# Side-chain replacements in a minibinder against L-rhamnose mutarotase

The starting design is a helical, 94-residue minibinder that rests its later helices and C-terminal tail against L-rhamnose mutarotase from Streptomycetaceae. All structures and binding changes here come from a prediction model's assessment of each variant, not from measurement.

Target sequence: MDDSTPGTTRPSGGTHVTGRRTRLRPGLEARYETVHARIPEPVFEALRACGVVSWRIWRDGRSLFHCIETERGYDAMVERIVALGPIDPEWDATIAALLEQDEEADALLPAVWTMDRTRQYAGAAGTGPAAPA

Starting binder: SFREAMRRTKALFEELEAGRLPPAGKRELPRYIREAFEEAVAAGDLAGGREALHYLLTSIRIAEERGDDRFLAALRRVKALPAMEKIRRRYKLV

Predicted starting complex, target first:
Amino acid sequence: MDDSTPGTTRPSGGTHVTGRRTRLRPGLEARYETVHARIPEPVFEALRACGVVSWRIWRDGRSLFHCIETERGYDAMVERIVALGPIDPEWDATIAALLEQDEEADALLPAVWTMDRTRQYAGAAGTGPAAPA
Amino acid sequence: SFREAMRRTKALFEELEAGRLPPAGKRELPRYIREAFEEAVAAGDLAGGREALHYLLTSIRIAEERGDDRFLAALRRVKALPAMEKIRRRYKLV
Repeated sequence: MDDSTPGTTRPSGGTHVTGRRTRLRPGLEARYETVHARIPEPVFEALRACGVVSWRIWRDGRSLFHCIETERGYDAMVERIVALGPIDPEWDATIAALLEQDEEADALLPAVWTMDRTRQYAGAAGTGPAAPA
Repeated sequence: SFREAMRRTKALFEELEAGRLPPAGKRELPRYIREAFEEAVAAGDLAGGREALHYLLTSIRIAEERGDDRFLAALRRVKALPAMEKIRRRYKLV
């Protein structure tokens, strides 16, 4: 995949960071933490192979907040991993049983502000330079 | 139904992979993928939607590899559906 298009739209040497919120079904908070203490190795390996750089999940009540860093973007990672076919259907079923299916319970969160050691950005790092106001 | 559309999708996809899918099947496969996807969305069936998306993305890859532009265009129209974007965005592995 070639991201070397002329201009300023390509992240300069960076990765893509995506915020996502999912929600647990009532009463499954402890269950999720137990199940997710270690995900199946084939799932972990597939995420890495498909471009995940890091993935952090925080829980507040039933809400799960994900910070997902990928080489080419969250959508590209999903397309790559779906193209592999099923990796661990039992794991998929386990996760589906823990999470609410409501559309409003699952959102990609707009990034508001980012900084690193050298600069700050309006929005997510690597989406291009923030224009001065 | 989702089950019937997915059964037809799988059968046609098997022929596609084998290089035996005739032009009529190349018109039918995107339609059955779309039907399976729409049934899954209507039922709130995220796993079914993921399965339809898998067949769609894999069929696109095959069409690209073979330079089958008309078939590729039909598959890309299915991929562009707004409800398809929702499933891609809501794909859950963790």

On binder helix 3, Leu53, His54 and Leu57 gather around target Val82, while Arg50 pairs with target Asp92. Lysines and arginines on helices 4 and 5 meet the target's Asp75, Glu79, Glu103 and Asp106. The binder's tail, Tyr91 to Val94, adds backbone hydrogen bonds and hydrophobic packing. Each trial modifies the best design so far, called the incumbent.

## Trial 1: V94I

Incorporating V94I is predicted to leave affinity about the same. The binder's terminal valine lies against target His36, Trp55 and Ile57. Isoleucine is a little larger, but its placement is too uncertain to show where the extra carbon goes. Val94 stays.

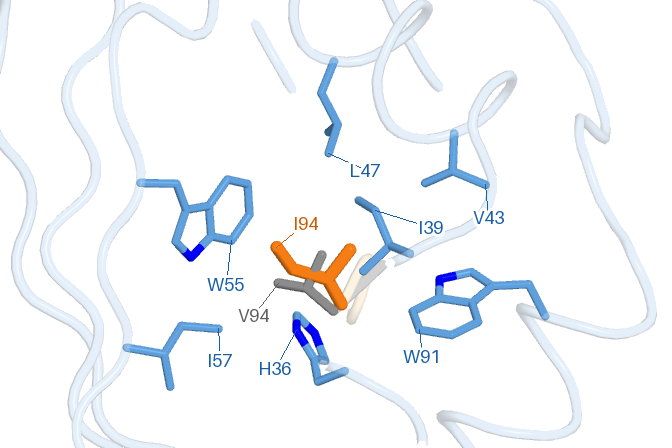
V94I near target His36, Trp55 and Ile57, with the old side chain in gray, the new one in orange and target residues in blue. These views use one predicted model apiece and draw its polar contacts as dashes; the discussion ignores those that don't recur across predictions.

## Trial 2: R50Y

R50Y has essentially no effect on predicted binding. Arg50 on helix 3 forms a salt bridge with target Asp92, whereas tyrosine only grazes target Val82. That bridge appears dispensable here, but with nothing gained, arginine remains.

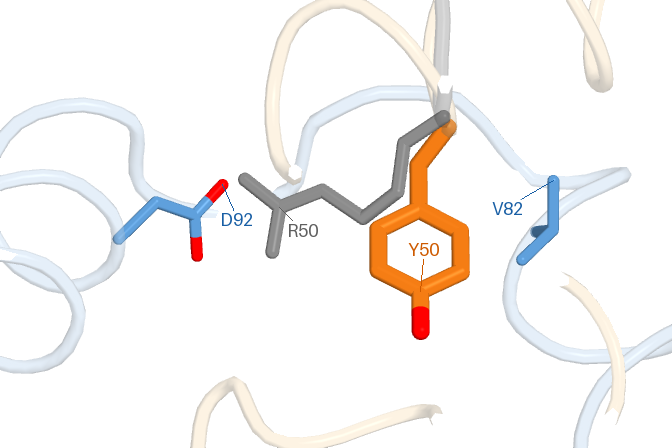
R50Y with target Val82 and Asp92.

## Trial 3: R88L

The model estimates that R88L hardly changes binding. Arg88 on helix 5 lies against target Glu79 and pairs with its charge. Leucine cannot make that salt bridge, and the variant is not placed reliably enough to tell whether anything compensates. The incumbent stands.

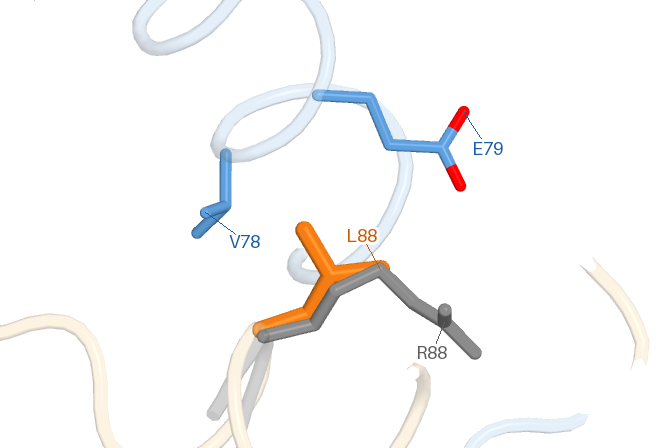
R88L beside target Val78 and Glu79.

## Trial 4: R50K

Incorporating R50K is expected to reduce affinity, so it is dropped. Lysine keeps the positive charge that Arg50 offers target Asp92, but has a shorter reach, and its modelled position is uncertain. Since uncharged tyrosine is tolerated, a lost salt bridge alone would not explain the decline.

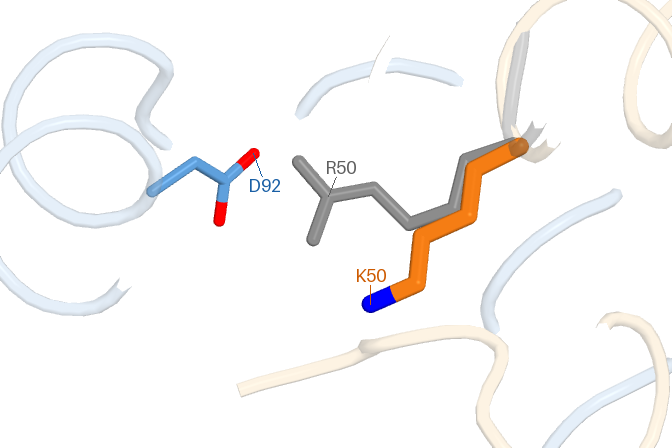
R50K overlaid on the earlier design's pose, with target Asp92.

## Trial 5: L46N

L46N makes little difference to computed binding. Leu46 on helix 3 just brushes target Gln101, and asparagine's amide turns this into a hydrogen bond. However, binder Arg90 loses its hydrogen bond to the Gln101 backbone and its salt bridge to target Asp106, and binder Val94 leaves target Ile57. The gain and losses may cancel, and Leu46 is kept.

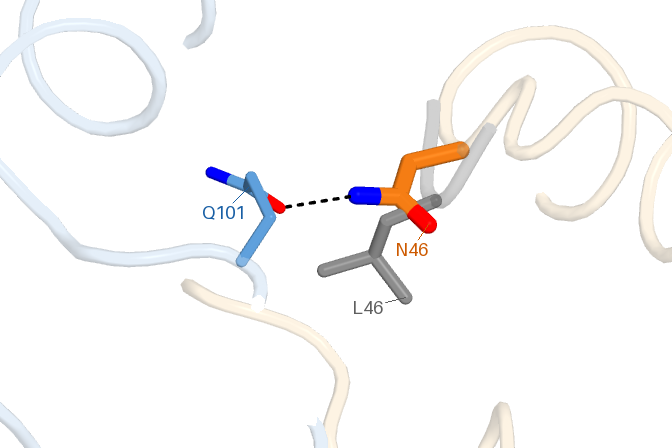
L46N next to target Gln101.

## Trial 6: K92M

The model estimates that K92M boosts binding, making this the new incumbent. In the tail, Lys92 contacts target Leu99, the Glu100 backbone and Asp106. Methionine instead settles among target Trp55, Tyr74, Met77, Val78 and Ile81, with a backbone hydrogen bond to target Arg20. This largely hydrophobic patch plausibly suits a flexible, nonpolar side chain.

Other contacts shift too. Binder Leu93 gains packing against target Asp92 and Ile95, and the Val94 backbone bonds to target Tyr32. Among the losses are binder Tyr91's backbone bond to target Arg20 and binder Arg90's salt bridge to target Asp106.

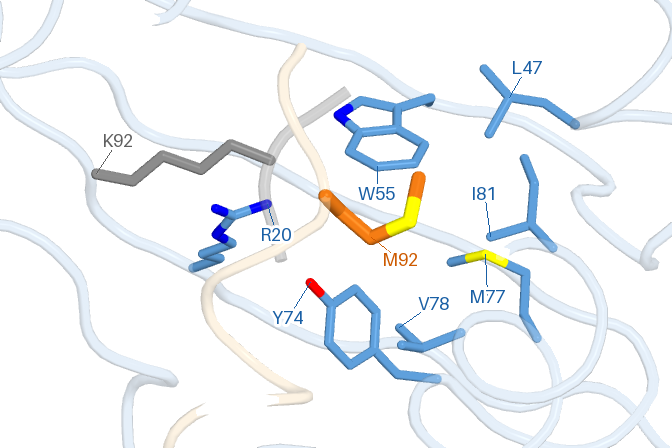
K92M among target Arg20, Trp55, Tyr74, Met77, Val78 and Ile81.

## Trial 7: K79A

Incorporating K79A is predicted to lower affinity. Lys79 on helix 4 forms a salt bridge with target Glu79, which alanine's methyl group cannot supply. That loss may contribute, although the variant's structure is too uncertain to confirm it. Lys79 stays.

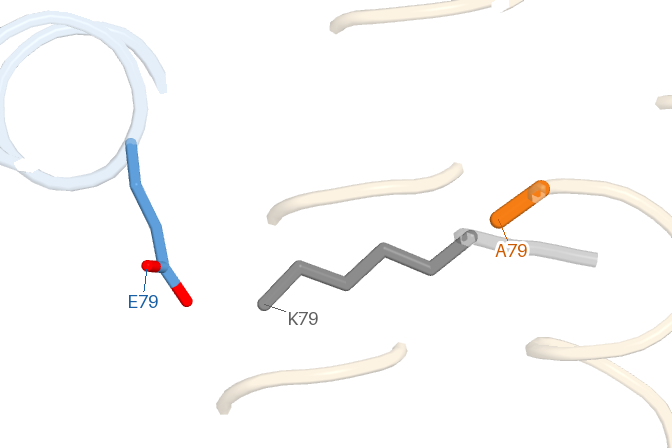
K79A with target Glu79.

## Trial 8: Y91V

Y91V improves predicted binding and is carried forward with K92M. In the incumbent, tail residue Tyr91 no longer holds a consistent target contact. Valine lightly touches target Val78 and Val82, while binder Arg50 gains packing against Val82 and binder Met92 loses target Trp55. A compact side chain may fit this nonpolar helix face more easily than an aromatic ring.

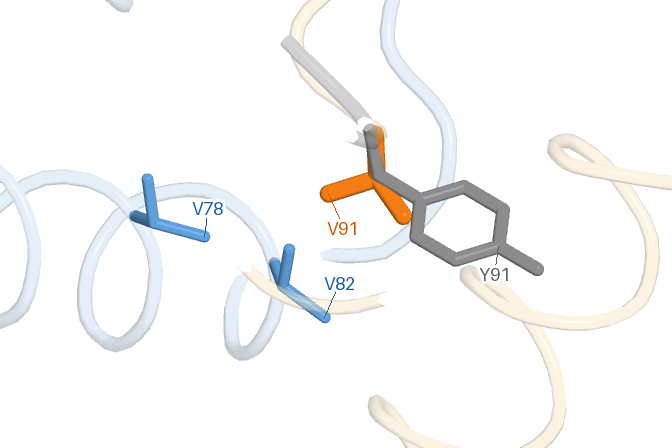
Y91V beside target Val78 and Val82.

## Trial 9: R90F

The model estimates that R90F sharply diminishes binding, and it is rejected. Arg90 on helix 5 hydrogen-bonds to the backbone of target Gln101 and lies along Glu103 and Asp106. Phenylalanine contacts target Gln101, Asp102 and Asp106, but offers this acidic patch neither charge nor a side-chain hydrogen bond.

Despite some new packing elsewhere, neighbouring binder Arg89 also loses its links to target Tyr74, Asp75 and Leu108. The mismatch and this disturbance probably both contribute.

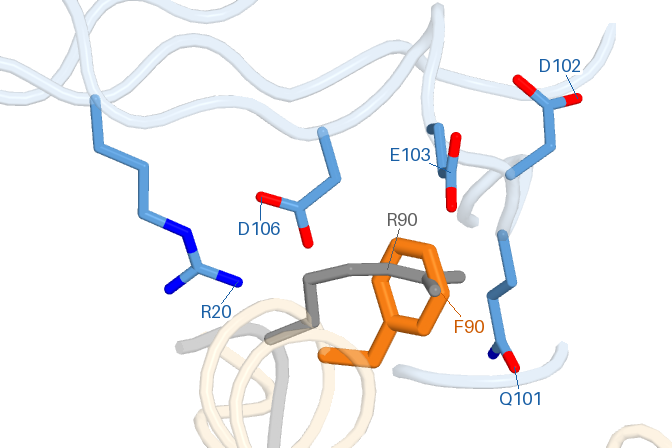
R90F with target Gln101, Asp102, Glu103 and Asp106.

## Trial 10: K79R

Incorporating K79R is expected to cost affinity, so lysine is retained. Arginine preserves the salt bridge to target Glu79. Elsewhere, binder Arg88 gains contact with target Val78 and binder Leu93 loses target Ala96. These shifts do not clearly explain the result, but charge alone seems insufficient at binder position 79.

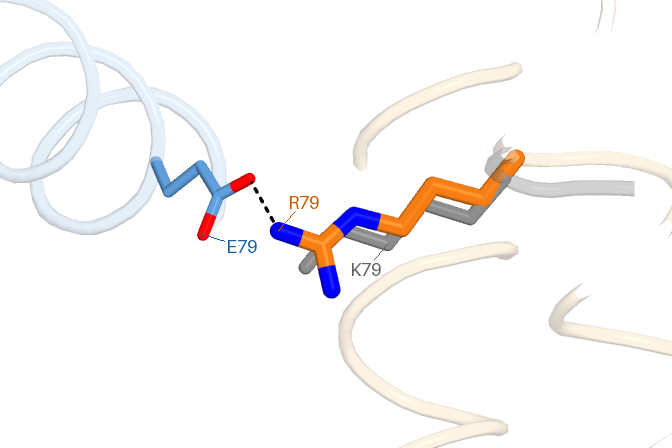
K79R with target Glu79.

## Trial 11: K79N

K79N weakens modelled binding and is set aside. Asparagine is shorter and neutral, and it gives up the salt bridge to target Glu79 without finding a lasting contact. Taken with alanine and arginine, this suggests the site prefers lysine's particular combination of charge and shape.

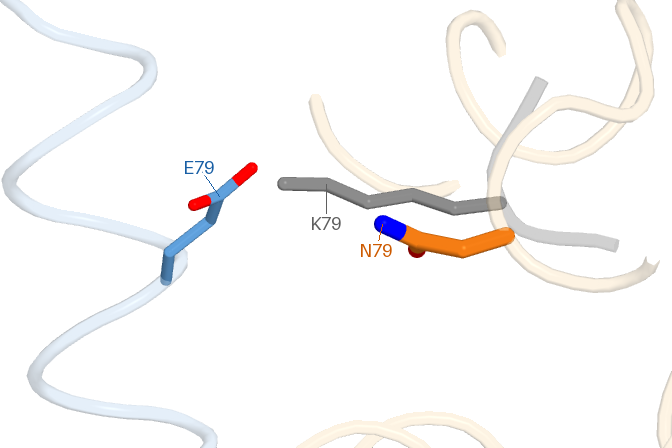
K79N with target Glu79.

## Trial 12: L53E

The model estimates that L53E greatly diminishes binding. Both leucine and glutamate at this helix 3 position rest against target Val82, but a carboxylate beside a nonpolar side chain probably pays a penalty for shedding water. Binder Arg88 also loses its salt bridge to target Glu79. Leu53 stays.

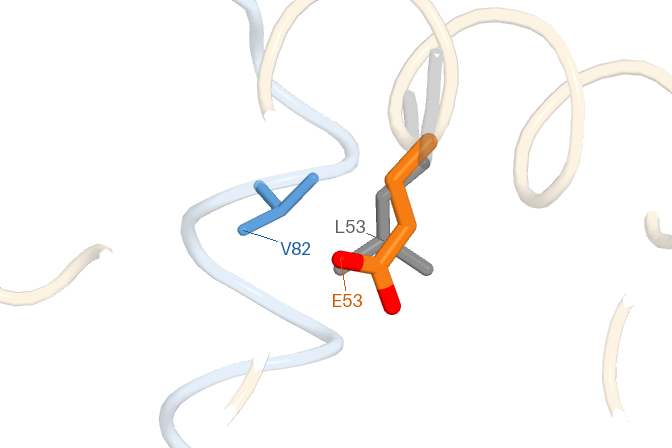
L53E against target Val82.

## Trial 13: T58R

Incorporating T58R is predicted to boost affinity, and it joins the incumbent. Threonine and arginine alike only skim target Ala83 from helix 3, while binder Arg90 and Leu93 lose packing against target Glu103 and Ala96, respectively. The contacts do not explain the gain, though extra positive charge may suit the generally acidic target surface.

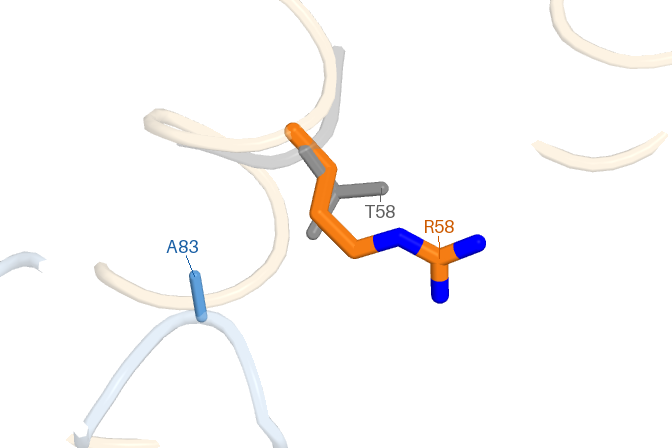
T58R near target Ala83.

## Trial 14: L93Y

L93Y leaves predicted binding roughly unchanged. Tyrosine keeps this tail position's backbone hydrogen bond to target Trp91 and its packing against Asp92 and Ile95. It also reaches target Ala96, and binder Arg90 regains target Glu103. There seems to be room for the ring but no clear reward, so Leu93 remains.

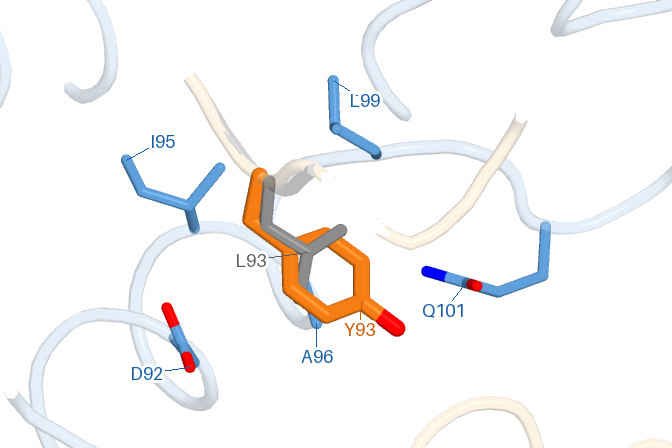
L93Y with target Asp92, Ile95 and Ala96.

## Trial 15: M92K

The model estimates that M92K strengthens binding, so the original lysine returns to the incumbent. By now, Met92's hydrophobic contacts have narrowed to target Val78 and Ile81. Lysine regains target Leu99 and the Asp106 salt bridge, despite sitting near the like charge of target Arg20.

Binder Arg88 adds a salt bridge to target Asp75, and the Arg89 backbone switches from target Tyr74 to Arg20, while binder Lys86 loses its bridge to target Glu103. With Y91V and T58R in place, the preference seen in trial 6 reverses, suggesting that it depends on the surrounding sequence.

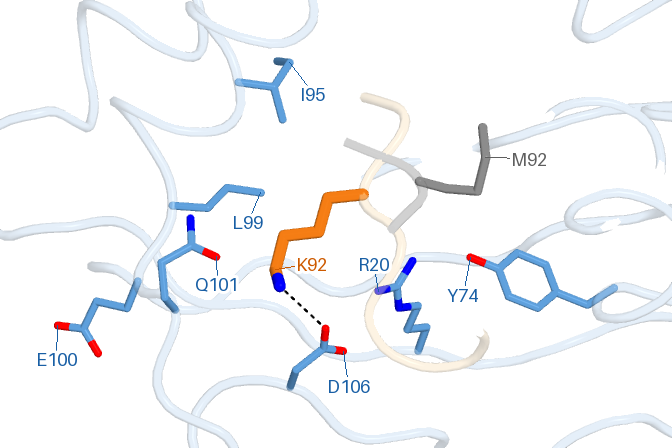
M92K with target Arg20, Leu99 and Asp106.

## Trial 16: R58M

Incorporating R58M is expected to reduce affinity severely, so Arg58 is kept. Methionine makes fuller contact with target Ala83 than arginine does, but removes the positive charge. This fits an electrostatic benefit from arginine, though no direct contact demonstrates one.

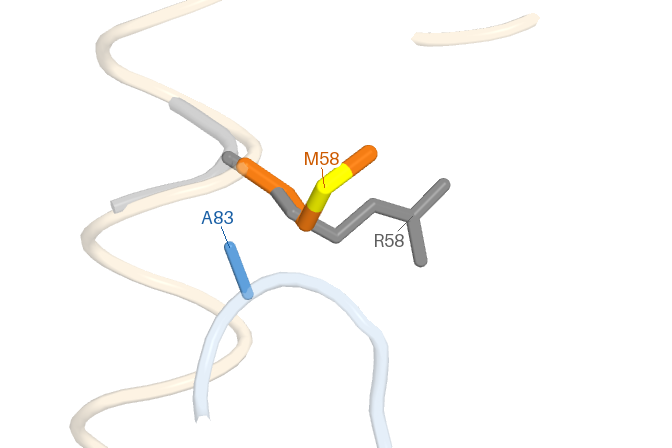
R58M near target Ala83.

## The final design and what the target wants

The best design is T58R+Y91V relative to the start, and its predicted binding is far better, with a confidently modelled interface.

Final binder: SFREAMRRTKALFEELEAGRLPPAGKRELPRYIREAFEEAVAAGDLAGGREALHYLLRSIRIAEERGDDRFLAALRRVKALPAMEKIRRRVKLV

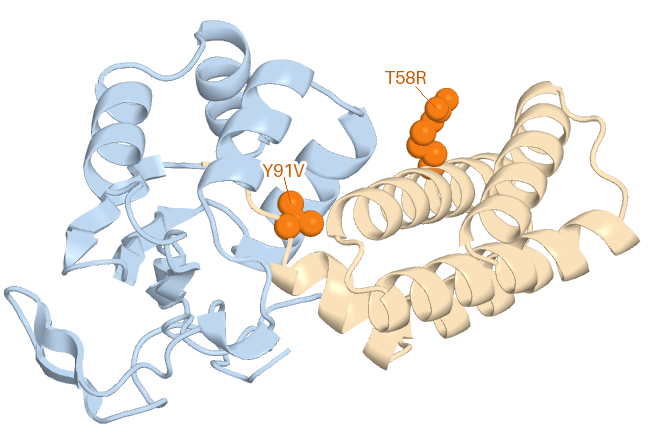
The final complex, with the target in pale blue, the binder in pale orange and the T58R+Y91V side chains as orange spheres.

The predictions favor a nonpolar centre with positive charge around it. Binder Leu53, Leu57 and a compact Val91 cover the target helix around Val78 and Val82, while binder His54 hydrogen-bonds to its backbone. In the final tail, Leu93 nestles among target Leu47, Trp55, Met77 and Ile81, and binder Val94 also meets Trp55. Backbone hydrogen bonds tie the tail to target Arg20 and Trp91.

Around that centre, the favored binder residues are lysine at 79 for target Glu79, arginine at 90 for target Glu103 and Asp106, and arginine at 58. Binder Arg50, Arg88 and Arg89 also form salt bridges, although the starting design tolerates R50Y and R88L. Binder position 92 favors lysine once Arg58 and Val91 are present.

The predictions argue against glutamate at binder position 53, phenylalanine at 90 and methionine at 58. Even the charge-preserving replacements R50K and K79R lower predicted binding, so similar chemistry is no assurance of a similar result.